# Reading a Nanobody's Grip on a RelE Toxin

The target is RelE, the toxin of a toxin-antitoxin pair, here from a Parcubacteria group bacterium; RelE toxins typically act by cutting messenger RNA on the ribosome. The binder is a nanobody, a single antibody domain that reaches its target mostly through three loops, CDR1, CDR2 and CDR3. Residues are numbered straight along each chain shown, not by an antibody scheme.

Target sequence: MNMLNVVYYVRSADGISPIKEDLEKIKKDSIKAKIKAAIAHVAERNGRASYVISKNIRGFHFSEIRIKFPRNLYRVLYFIWRDRKLILLHMFVKQEGEETPVKELSAAEKRYADFISHANSY

Starting binder: QVQLQESGGGLVQPGGSLRLSCTASESFLGVFSVGWYRQISGKERELVARISIYFDDTDYSDSVKGRFTITRDNTKNTVYLQMNSLKRGDTAVYYCNARQWVGPEVSEIWGQGTQVTVSS

A model of the two together, with the target as the first chain:
Amino acid sequence: MNMLNVVYYVRSADGISPIKEDLEKIKKDSIKAKIKAAIAHVAERNGRASYVISKNIRGFHFSEIRIKFPRNLYRVLYFIWRDRKLILLHMFVKQEGEETPVKELSAAEKRYADFISHANSY
Amino acid sequence: QVQLQESGGGLVQPGGSLRLSCTASESFLGVFSVGWYRQISGKERELVARISIYFDDTDYSDSVKGRFTITRDNTKNTVYLQMNSLKRGDTAVYYCNARQWVGPEVSEIWGQGTQVTVSS
């Protein structure tokens, strides 16, 4: 298999993955399927999907996958660990045209730091 | 479970063309990509071409770029491989592959394969 291994971030304190729970809470199967397909696509392209789908975030250790719907934009924040794993950190939704809230970037940065603190358990 | 059936293989002269079809037993619902692989006798199975179901983005091995084209027709649950300018080195069993999520993991589904023989 020639794709990156997709891995959910888990909290060091309790082993719970907040992004996995957020994905599981999505009620509409078509939305969940498209989000998961975008994640798989980025993993299949070894993290080098087109800039329309995936984009580096200036000033941060992670990138974003963009999943567009008619009125909403889902963003999945991720990074590549040791060229083998695509680590999913955080997901949020914003309306088209809105800037990314600072709180969402801060949440992902906190999770990145937590991942680094226990990276060997991955 | 989705089942895949390949068709369109056969014997062709160098420089000729073939079109392979991969038909799913039901819609590609839940499948996020479909690919063609080939196994040349005595070698490992290798990627030929892959198409994203949700994004229609395509990927080709260097050995087939410019000669082969992968396409899909959602109304027929079918993915095609148009093979032009065939060479003796393209002789192989061609397999259709579909990828889908099963829980947190990627699962692969394979067809039975179709023989393509390029003979001068």
């Amino acid at each position: 298999m020639n794709m990156l291994n997709v891995v959910y971030y888990v909290r060091s304190a309790d082993g719970i993955s907040p992004i996995k729970e957020d994905l599981e809470k999505i009620k509409k199967d078509s939305i969940k399927a498209k989000i998961k397909a975008a994640i798989a696509h980025v993993a299949e392209r070894n993290g080098r999907a087109s800039y329309v789908i995936s984009k580096n975030i200036r000033g941060f250790h992670f990138s974003e996958i963009r999943i567009k719907f008619p009125r909403n934009l889902y963003r999945v924040l991720y990074f590549i660990w040791r060229d083998r794993k695509l680590i999913l950190l955080h997901m949020f939704v914003k309306q088209e045209g809105e800037e990314t809230p600072v709180k969402e970037l801060s949440a992902a940065e906190k999770r990145y730091a937590d991942f680094i603190s226990h990276a060997n358990s991955y | 479970q989705v089942q895949l059936q390949e068709s369109g293989g056969g014997l062709v002269q160098p420089g000729g063309s073939l079109r392979l079809s991969c038909t799913a037993s039901e819609s590609f619902l839940g499948v996020f990509s479909v690919g063609w692989y080939r196994q040349i006798s005595g070698k490992e199975r290798e990627l030929v071409a892959r198409i994203s179901i949700y994004f229609d983005d395509t990927d080709y091995s260097d050995s087939v770029k410019g000669r082969f084209t992968i396409t899909r027709d959602n109304t027929k649950n079918t993915v095609y491989l148009q093979m032009n300018s065939l060479k003796r080195g393209d002789t192989a069993v061609y397999y259709c592959n579909a990828r889908q999520w099963v829980g947190p993991e990627v699962s692969e589904i394979w067809g039975q394969g179709t023989q393509v023989t390029v003979s001068s």

The site centers on a target helix carrying Lys36, Ala37, Ala40, His41, Glu44 and Arg45. Beside it lie Met3, in a loop, and Val6, in a strand. This surface mixes small greasy patches with charges of both signs. In the starting model, binder Phe32, Tyr54, Phe55 and Trp101 cover the greasy parts, while binder Ser33, Arg50 and Arg99 all engage target Glu44.

All structures and changes in binding here are computed, not measured. Whether any of these designs binds in reality is unknown. Each round tests one or more swaps on the current lead, the best design so far.

## The CDR2 rim and the Glu44 corner

Round 1. Would the p.Asp57Ser variant, changed in CDR2, bind the target less well than the current lead?

Prediction: No, about as well, so the lead is unchanged. Binder Asp57 rests on target His41 and forms a salt bridge with target Arg45. Ser57 only grazes both. Serine is shorter and uncharged, so the lost contact makes sense; the flat result suggests that this salt bridge adds little here.

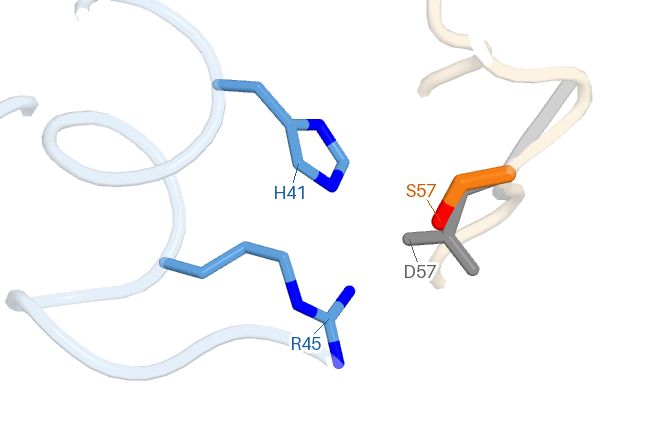
Close-up of p.Asp57Ser, with the old side chain in gray, the new one in orange and target His41 and Arg45 in blue. Only one of the repeated predictions is pictured each time, with dashes for its possible hydrogen bonds; only those that persist from model to model count as bonds in the text.

Round 2. Is the p.Arg99Trp variant, changed in CDR3, a weaker or stronger partner for the target?

Prediction: Much weaker, it appears, and the lead stays. Binder Arg99 lies against target Met3 and pairs its positive charge with target Glu44. With Trp99, the model finds no dependable placement, so new contacts can't be read. A likely reason is that tryptophan, though large, has no charge to offer Glu44.

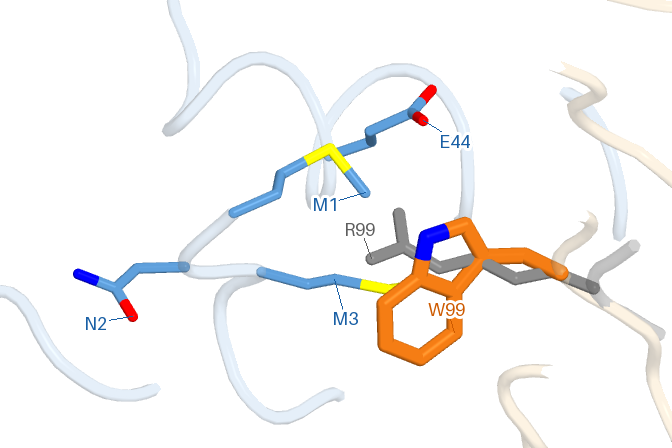
Close-up of p.Arg99Trp, with target Met1, Asn2, Met3 and Glu44 drawn.

Round 3. With respect to the target, is the p.Tyr54His variant, changed in CDR2, predicted to be an improvement on the current lead?

Prediction: No, roughly equal; Tyr54 remains in the lead. Binder Tyr54 touches target Lys34 and Ala37, whereas His54 keeps only Ala37. Elsewhere, binder Pro104 picks up target Lys20. Histidine is the smaller ring, which may explain its shorter reach, and the gain at Pro104 may offset the loss.

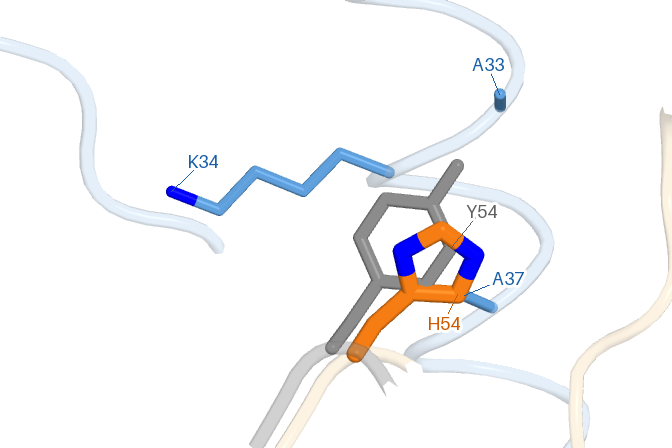
Close-up of p.Tyr54His, with target Ala33, Lys34 and Ala37 drawn.

Round 4. If we swap in p.Arg50Met and p.Asp57Glu in CDR2 together with p.Arg99Ile in CDR3, does the binder hold onto the target any differently?

Prediction: Yes, it loses hold badly, and none of the three is kept. In the lead, binder Arg50 and Arg99 both form salt bridges with target Glu44, and Asp57 forms one with target Arg45. The variant has no trustworthy pose to compare. Removing two positive charges facing Glu44 is a plausible cause, but the swaps came together and can't be judged singly.

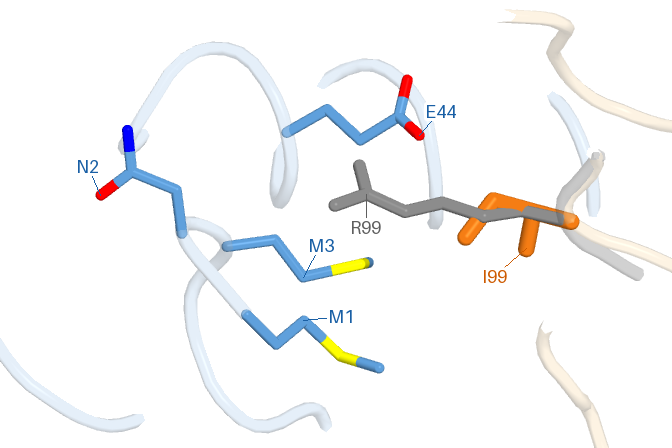
Close-up of p.Arg99Ile, the variant laid onto the earlier design's pose, with target Met1, Asn2, Met3 and Glu44 drawn.

## The CDR3 loop across Lys36

Round 5. Would the p.Trp101Glu variant bind the target less well than the current lead?

Prediction: Yes, far less well, so Trp101 stays. This binder tryptophan covers target Val6, Lys36 and Ala40, and its side chain hydrogen-bonds to the backbone of Lys36. Once it is Glu101, the modelled complex has no reliable arrangement. Glutamate probably fails because it is small and charged where a broad, greasy ring had covered Val6 and Ala40.

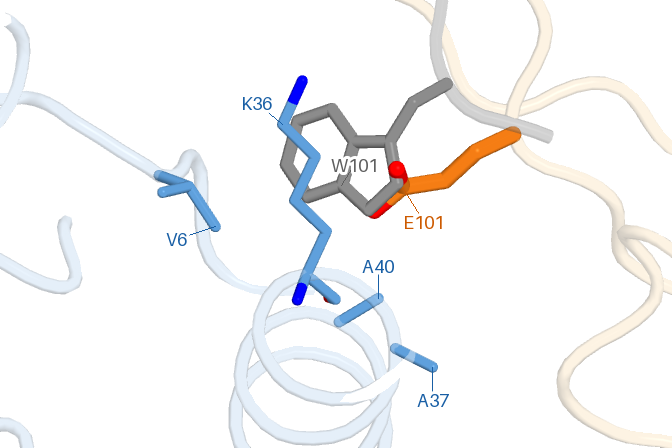
Close-up of p.Trp101Glu, with target Val6, Lys36, Ala37 and Ala40 drawn.

Round 6. Is the variant with p.Ser33Arg in CDR1, p.Arg50Tyr in CDR2 and p.Trp101Tyr in CDR3 a weaker or stronger partner for the target?

Prediction: Much weaker, it appears; the lead carries on without these swaps. Binder Ser33 hydrogen-bonds to target Glu44, Arg50 forms a salt bridge with it, and Trp101 covers the Lys36 region. The new side chains can't be placed with confidence. Tyrosine is a smaller ring than tryptophan, which may cost cover at 101, but the three effects can't be separated.

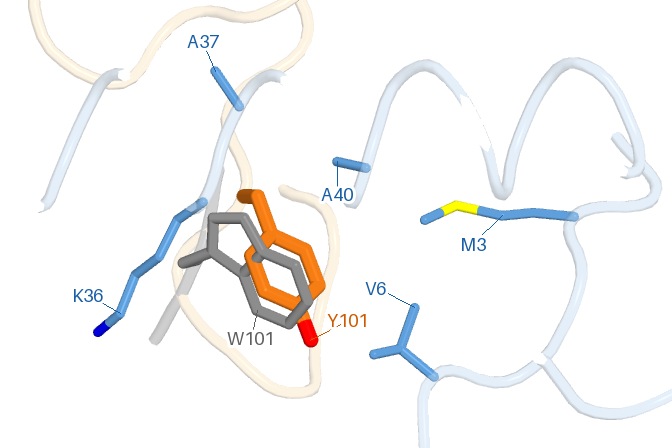
Close-up of p.Trp101Tyr, with target Met3, Val6, Lys36, Ala37 and Ala40 drawn.

Round 7. With respect to the target, is the variant with p.Asp57Ser in CDR2 and p.Pro104Trp and p.Val106Phe in CDR3 predicted to be an improvement on the current lead?

Prediction: Yes, an improvement, and all three swaps enter the lead. Pro104 had no steady contact. Trp104 lies over target Leu23, Glu24, Lys32, Ile35 and Lys36, and its backbone hydrogen-bonds to target Tyr8. Val106 touched only target Met3; Phe106 adds Val6, Ala40 and Ala43.

The binder also shifts. Trp101 gains target Ile39 and Glu105 gains a salt bridge with target Lys20, while Phe32 and Phe55 leave Ala37 and Tyr54 leaves Lys34. Larger aromatic surface in CDR3 probably helps, though the swaps can't be credited separately.

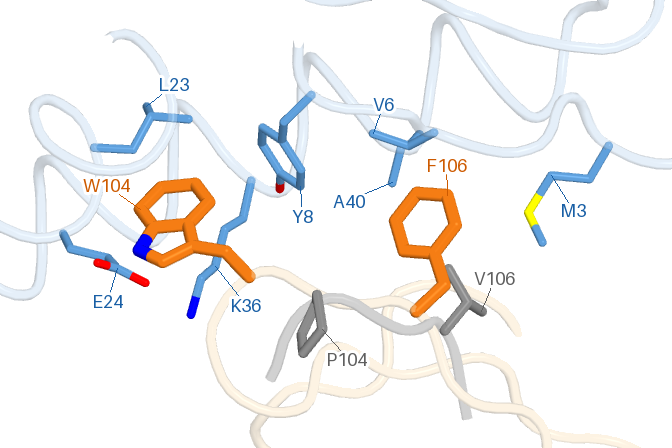
Close-up of p.Pro104Trp and p.Val106Phe, with target Met3, Val6, Tyr8, Leu23, Glu24, Lys36 and Ala40 drawn.

Round 8. If we swap in p.Gly103Phe, also in CDR3, does the binder hold onto the target any differently?

Prediction: Yes, it loses some hold, and Gly103 is retained. The backbone hydrogen bond from position 103 to target Lys36 survives, and binder Phe55 even regains target Ala37. The listed contacts therefore don't explain the decline. The added ring makes no steady contact of its own.

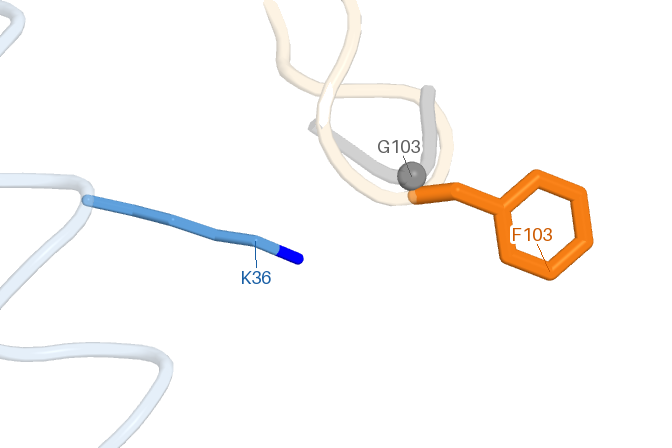
Close-up of p.Gly103Phe, with target Lys36 drawn.

## The aromatic patch of CDR1 and CDR2

Round 9. Would the variant with p.Phe32Trp in CDR1 and p.Tyr54Trp and p.Phe55Ser in CDR2 bind the target less well than the current lead?

Prediction: Yes, less well; the lead keeps its own three residues. Trp32 holds target Ala40 and Glu44 but drops Met3. Trp54 still meets Ala37, as Tyr54 did. Ser55 loses Phe55's contacts with target His41 and Ile53, and binder Trp101 comes off Ala40. Serine's small polar side chain is a likely weak point, but no single swap can be blamed.

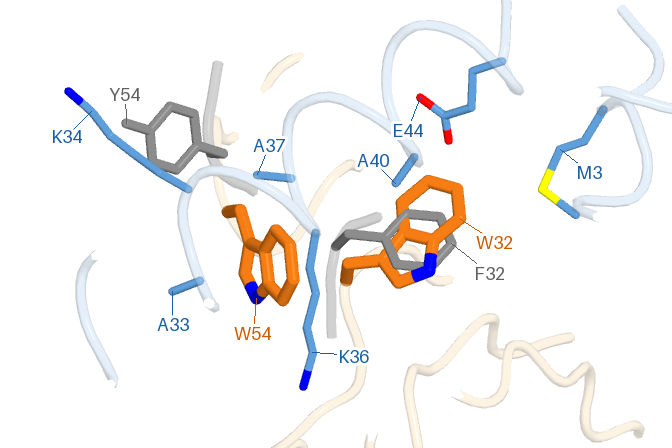
Close-up of p.Phe32Trp and p.Tyr54Trp, with target Met3, Ala33, Lys34, Lys36, Ala37, Ala40 and Glu44 drawn.

Round 10. Is the p.Tyr54His variant, now built on the changed lead, a weaker or stronger partner for the target?

Prediction: Stronger, it appears, and His54 joins the lead. Tyr54 no longer touches target Lys34 in this pose, so histidine gives up nothing there, and both side chains rest on Ala37. Binder Phe55 also regains Ala37. Perhaps the smaller ring leaves Phe55 more room, which would also fit the even result on the earlier pose.

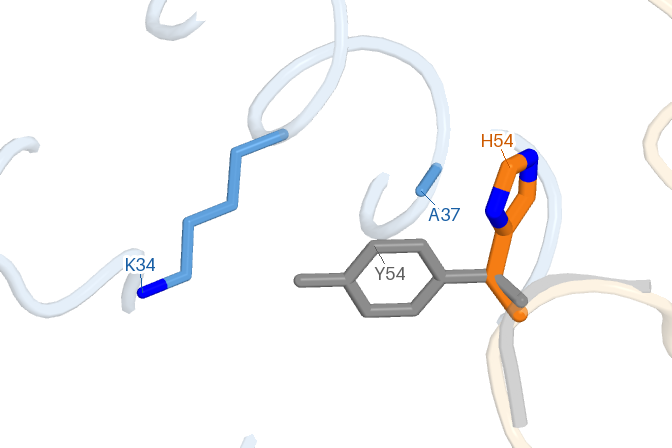
Close-up of p.Tyr54His, with target Lys34 and Ala37 drawn.

Round 11. With respect to the target, is the p.Val31Ile variant, changed in CDR1, predicted to be an improvement on the current lead?

Prediction: No, roughly equal, and Val31 stays. Neither valine nor isoleucine at binder position 31 makes steady contact with the target. The two are also alike, both greasy and differing little in size, so a flat result is unsurprising.

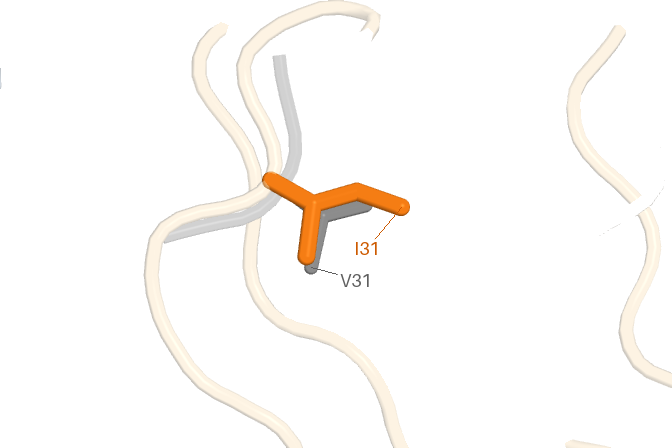
Close-up of p.Val31Ile, with no target residue close enough to be drawn.

## Glu44 again, and the tip of CDR2

Round 12. If we swap in p.Ser33Ile in CDR1, p.Arg50Phe in CDR2 and p.Arg99Gln in CDR3, does the binder hold onto the target any differently?

Prediction: Yes, it loses a great deal of hold, and the lead is untouched. Ile33 trades the hydrogen bond to target Glu44 for contact with Met3. Phe50 settles on target Met1, and Gln99 keeps Met3 but not the salt bridge to Glu44.

Binder Ser52 gains a hydrogen bond to Glu44, yet Phe32 leaves that residue, Trp101 leaves Ala40 and Phe106 leaves Ala43. Weaker charge pairing at Glu44 probably contributes, though the three swaps can't be untangled.

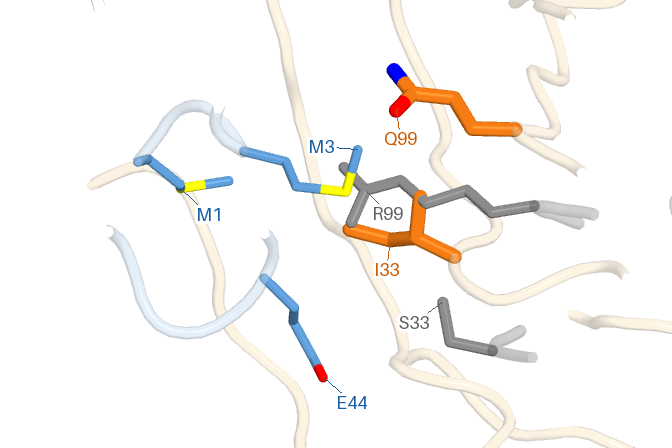
Close-up of p.Arg99Gln and p.Ser33Ile, with target Met1, Met3 and Glu44 drawn.

Round 13. Would the p.Ser33Asn variant bind the target less well than the current lead?

Prediction: Yes, far less well, so Ser33 remains. Asn33 still hydrogen-bonds to target Glu44. What disappears is nearby: binder Phe32 no longer touches Glu44, and binder Asp59 leaves target Met1. Asparagine is bulkier than serine and may crowd its neighbors, although these losses look modest for so large a drop.

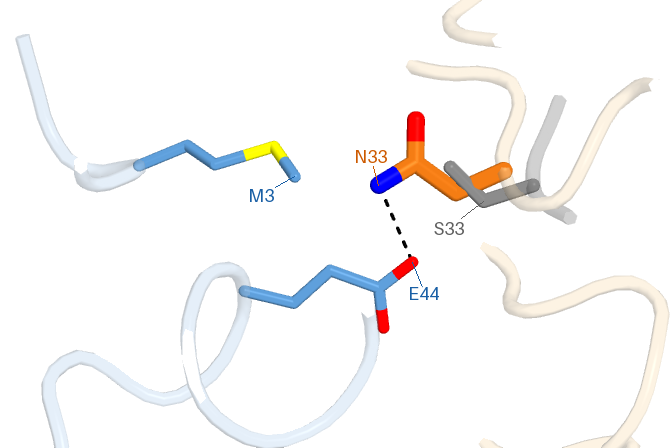
Close-up of p.Ser33Asn, with target Met3 and Glu44 drawn.

Round 14. Is the p.Asp56Pro variant, changed in CDR2, a weaker or stronger partner for the target?

Prediction: Stronger, it appears, and Pro56 becomes part of the lead. Asp56 had no steady contact. Pro56 lies against target Tyr51, and its backbone hydrogen-bonds to that residue. Binder Phe55 gains Tyr51 and Val52 while leaving Ile53, and Phe106 leaves Ala43. Proline's greasy ring likely suits tyrosine's aromatic face better than a charged aspartate does.

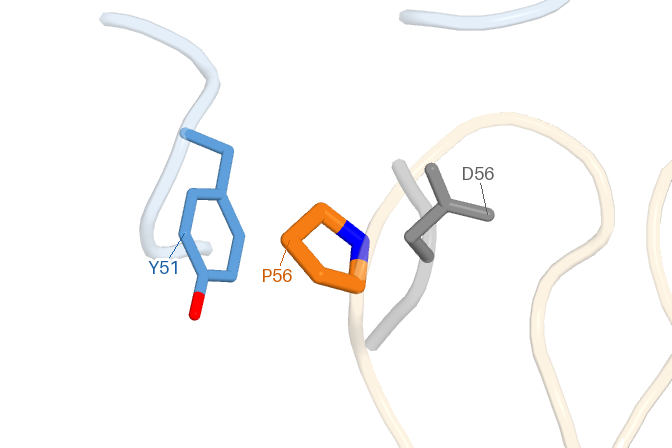
Close-up of p.Asp56Pro, with target Tyr51 drawn.

Round 15. With respect to the target, is the p.Phe55Pro variant, next door in CDR2, predicted to be an improvement on the current lead?

Prediction: No, a long step backward; Phe55 is kept. Phe55 covers target Ala37, His41, Tyr51 and Val52, and Pro55 keeps only His41. Binder His54 drops Ala37, Phe32 drops Met3, and Pro56 loses its hydrogen bond to Tyr51. New contacts from binder Arg50, Arg99 and Trp104 don't make up for this. Proline is probably too small to replace the aromatic ring.

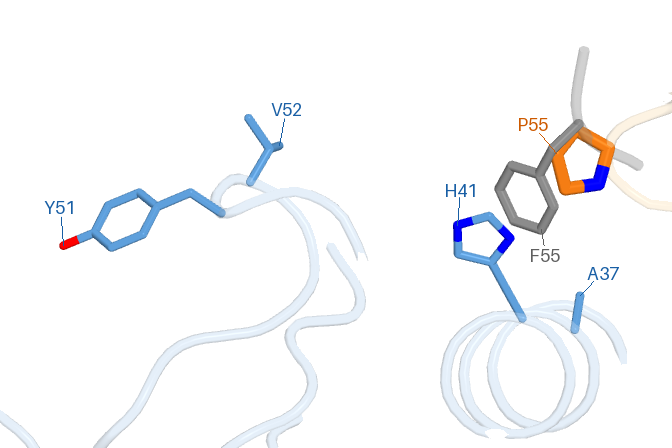
Close-up of p.Phe55Pro, with target Ala37, His41, Tyr51 and Val52 drawn.

Round 16. If we swap in p.Phe32Val in CDR1, does the binder hold onto the target any differently?

Prediction: Yes, it loses much of its hold, and the lead keeps Phe32. Phe32 spans target Met3, Ala40 and Glu44; Val32 reaches only Ala40. Binder Trp104 gains a hydrogen bond to the backbone of target Leu23, without rescuing the design. Valine is greasy too, so the missing size is the likelier problem.

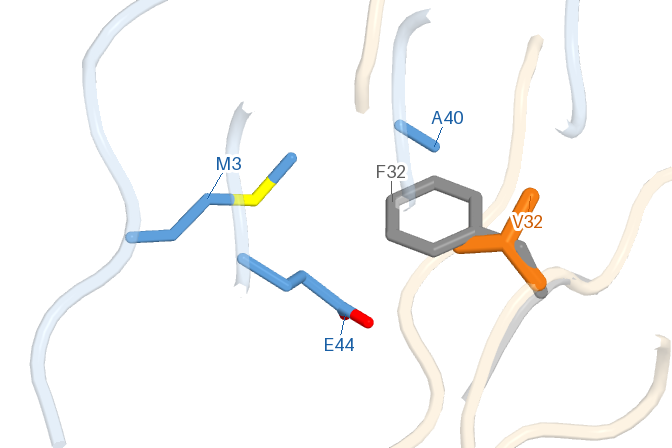
Close-up of p.Phe32Val, with target Met3, Ala40 and Glu44 drawn.

Round 17. Would the p.Phe55Ser variant, a CDR2 swap now tried alone, bind the target less well than the current lead?

Prediction: Yes, far less well, and Phe55 stays. Ser55 merely brushes target Glu44, and the whole pose moves. Binder Ser33 loses its hydrogen bond to Glu44, His54 leaves Ala37, and Pro56 loses its hydrogen bond to Tyr51. A small polar side chain likely cannot replace the greasy cover of phenylalanine.

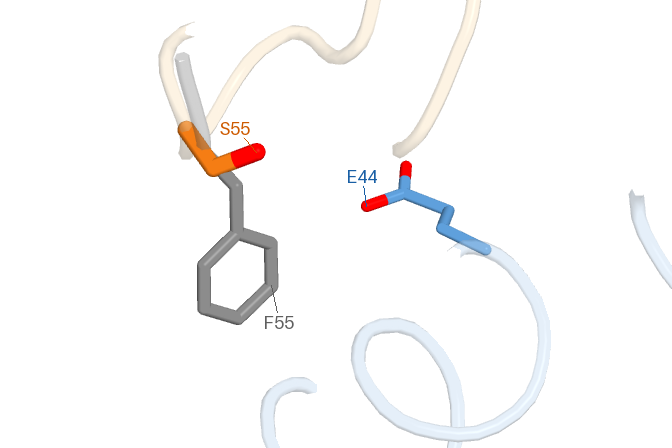
Close-up of p.Phe55Ser, the old binder laid onto the new pose, with target Glu44 drawn.

## The finished interface

The best design is the lead from Round 14. It carries p.Tyr54His, p.Asp56Pro, p.Asp57Ser, p.Pro104Trp and p.Val106Phe, and is predicted to bind far better than the starting binder.

Final binder: QVQLQESGGGLVQPGGSLRLSCTASESFLGVFSVGWYRQISGKERELVARISIHFPSTDYSDSVKGRFTITRDNTKNTVYLQMNSLKRGDTAVYYCNARQWVGWEFSEIWGQGTQVTVSS

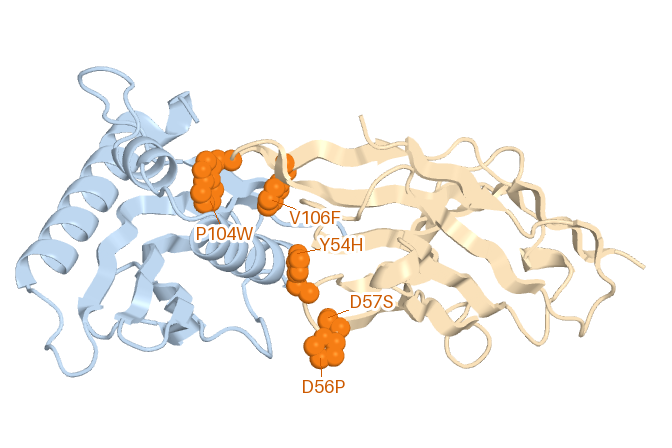
The whole final complex, with the target in pale blue, the binder in pale orange and the side chains that differ from the start as orange spheres.

## What this target wants from a binder

The predictions favor broad aromatic cover over the greasy parts of the site. Keep phenylalanine at binder 55, where proline and serine each fail alone, and at 32, where valine does. Keep tryptophan at 101; glutamate there is heavily penalized. Trp104 and Phe106 extend the cover across target Leu23, Ile35 and Val6, but they arrived together, so their shares are unknown.

Target Glu44 favors a positive charge at binder 99 and a small hydrogen-bonding serine at 33. Asparagine at 33 keeps the bond yet is predicted to do far worse, so the bond alone is not enough. Position 50 was changed only alongside others, so its own role is unsettled.

At the tip of CDR2, proline at 56 suits target Tyr51. Histidine at 54 helps only in the later pose, a reminder that a swap's value depends on its surroundings. Serine at 57 and isoleucine at 31 are tolerated. Avoid a bulky ring at 103, where glycine is favored, and avoid trading the central aromatics for small or charged side chains.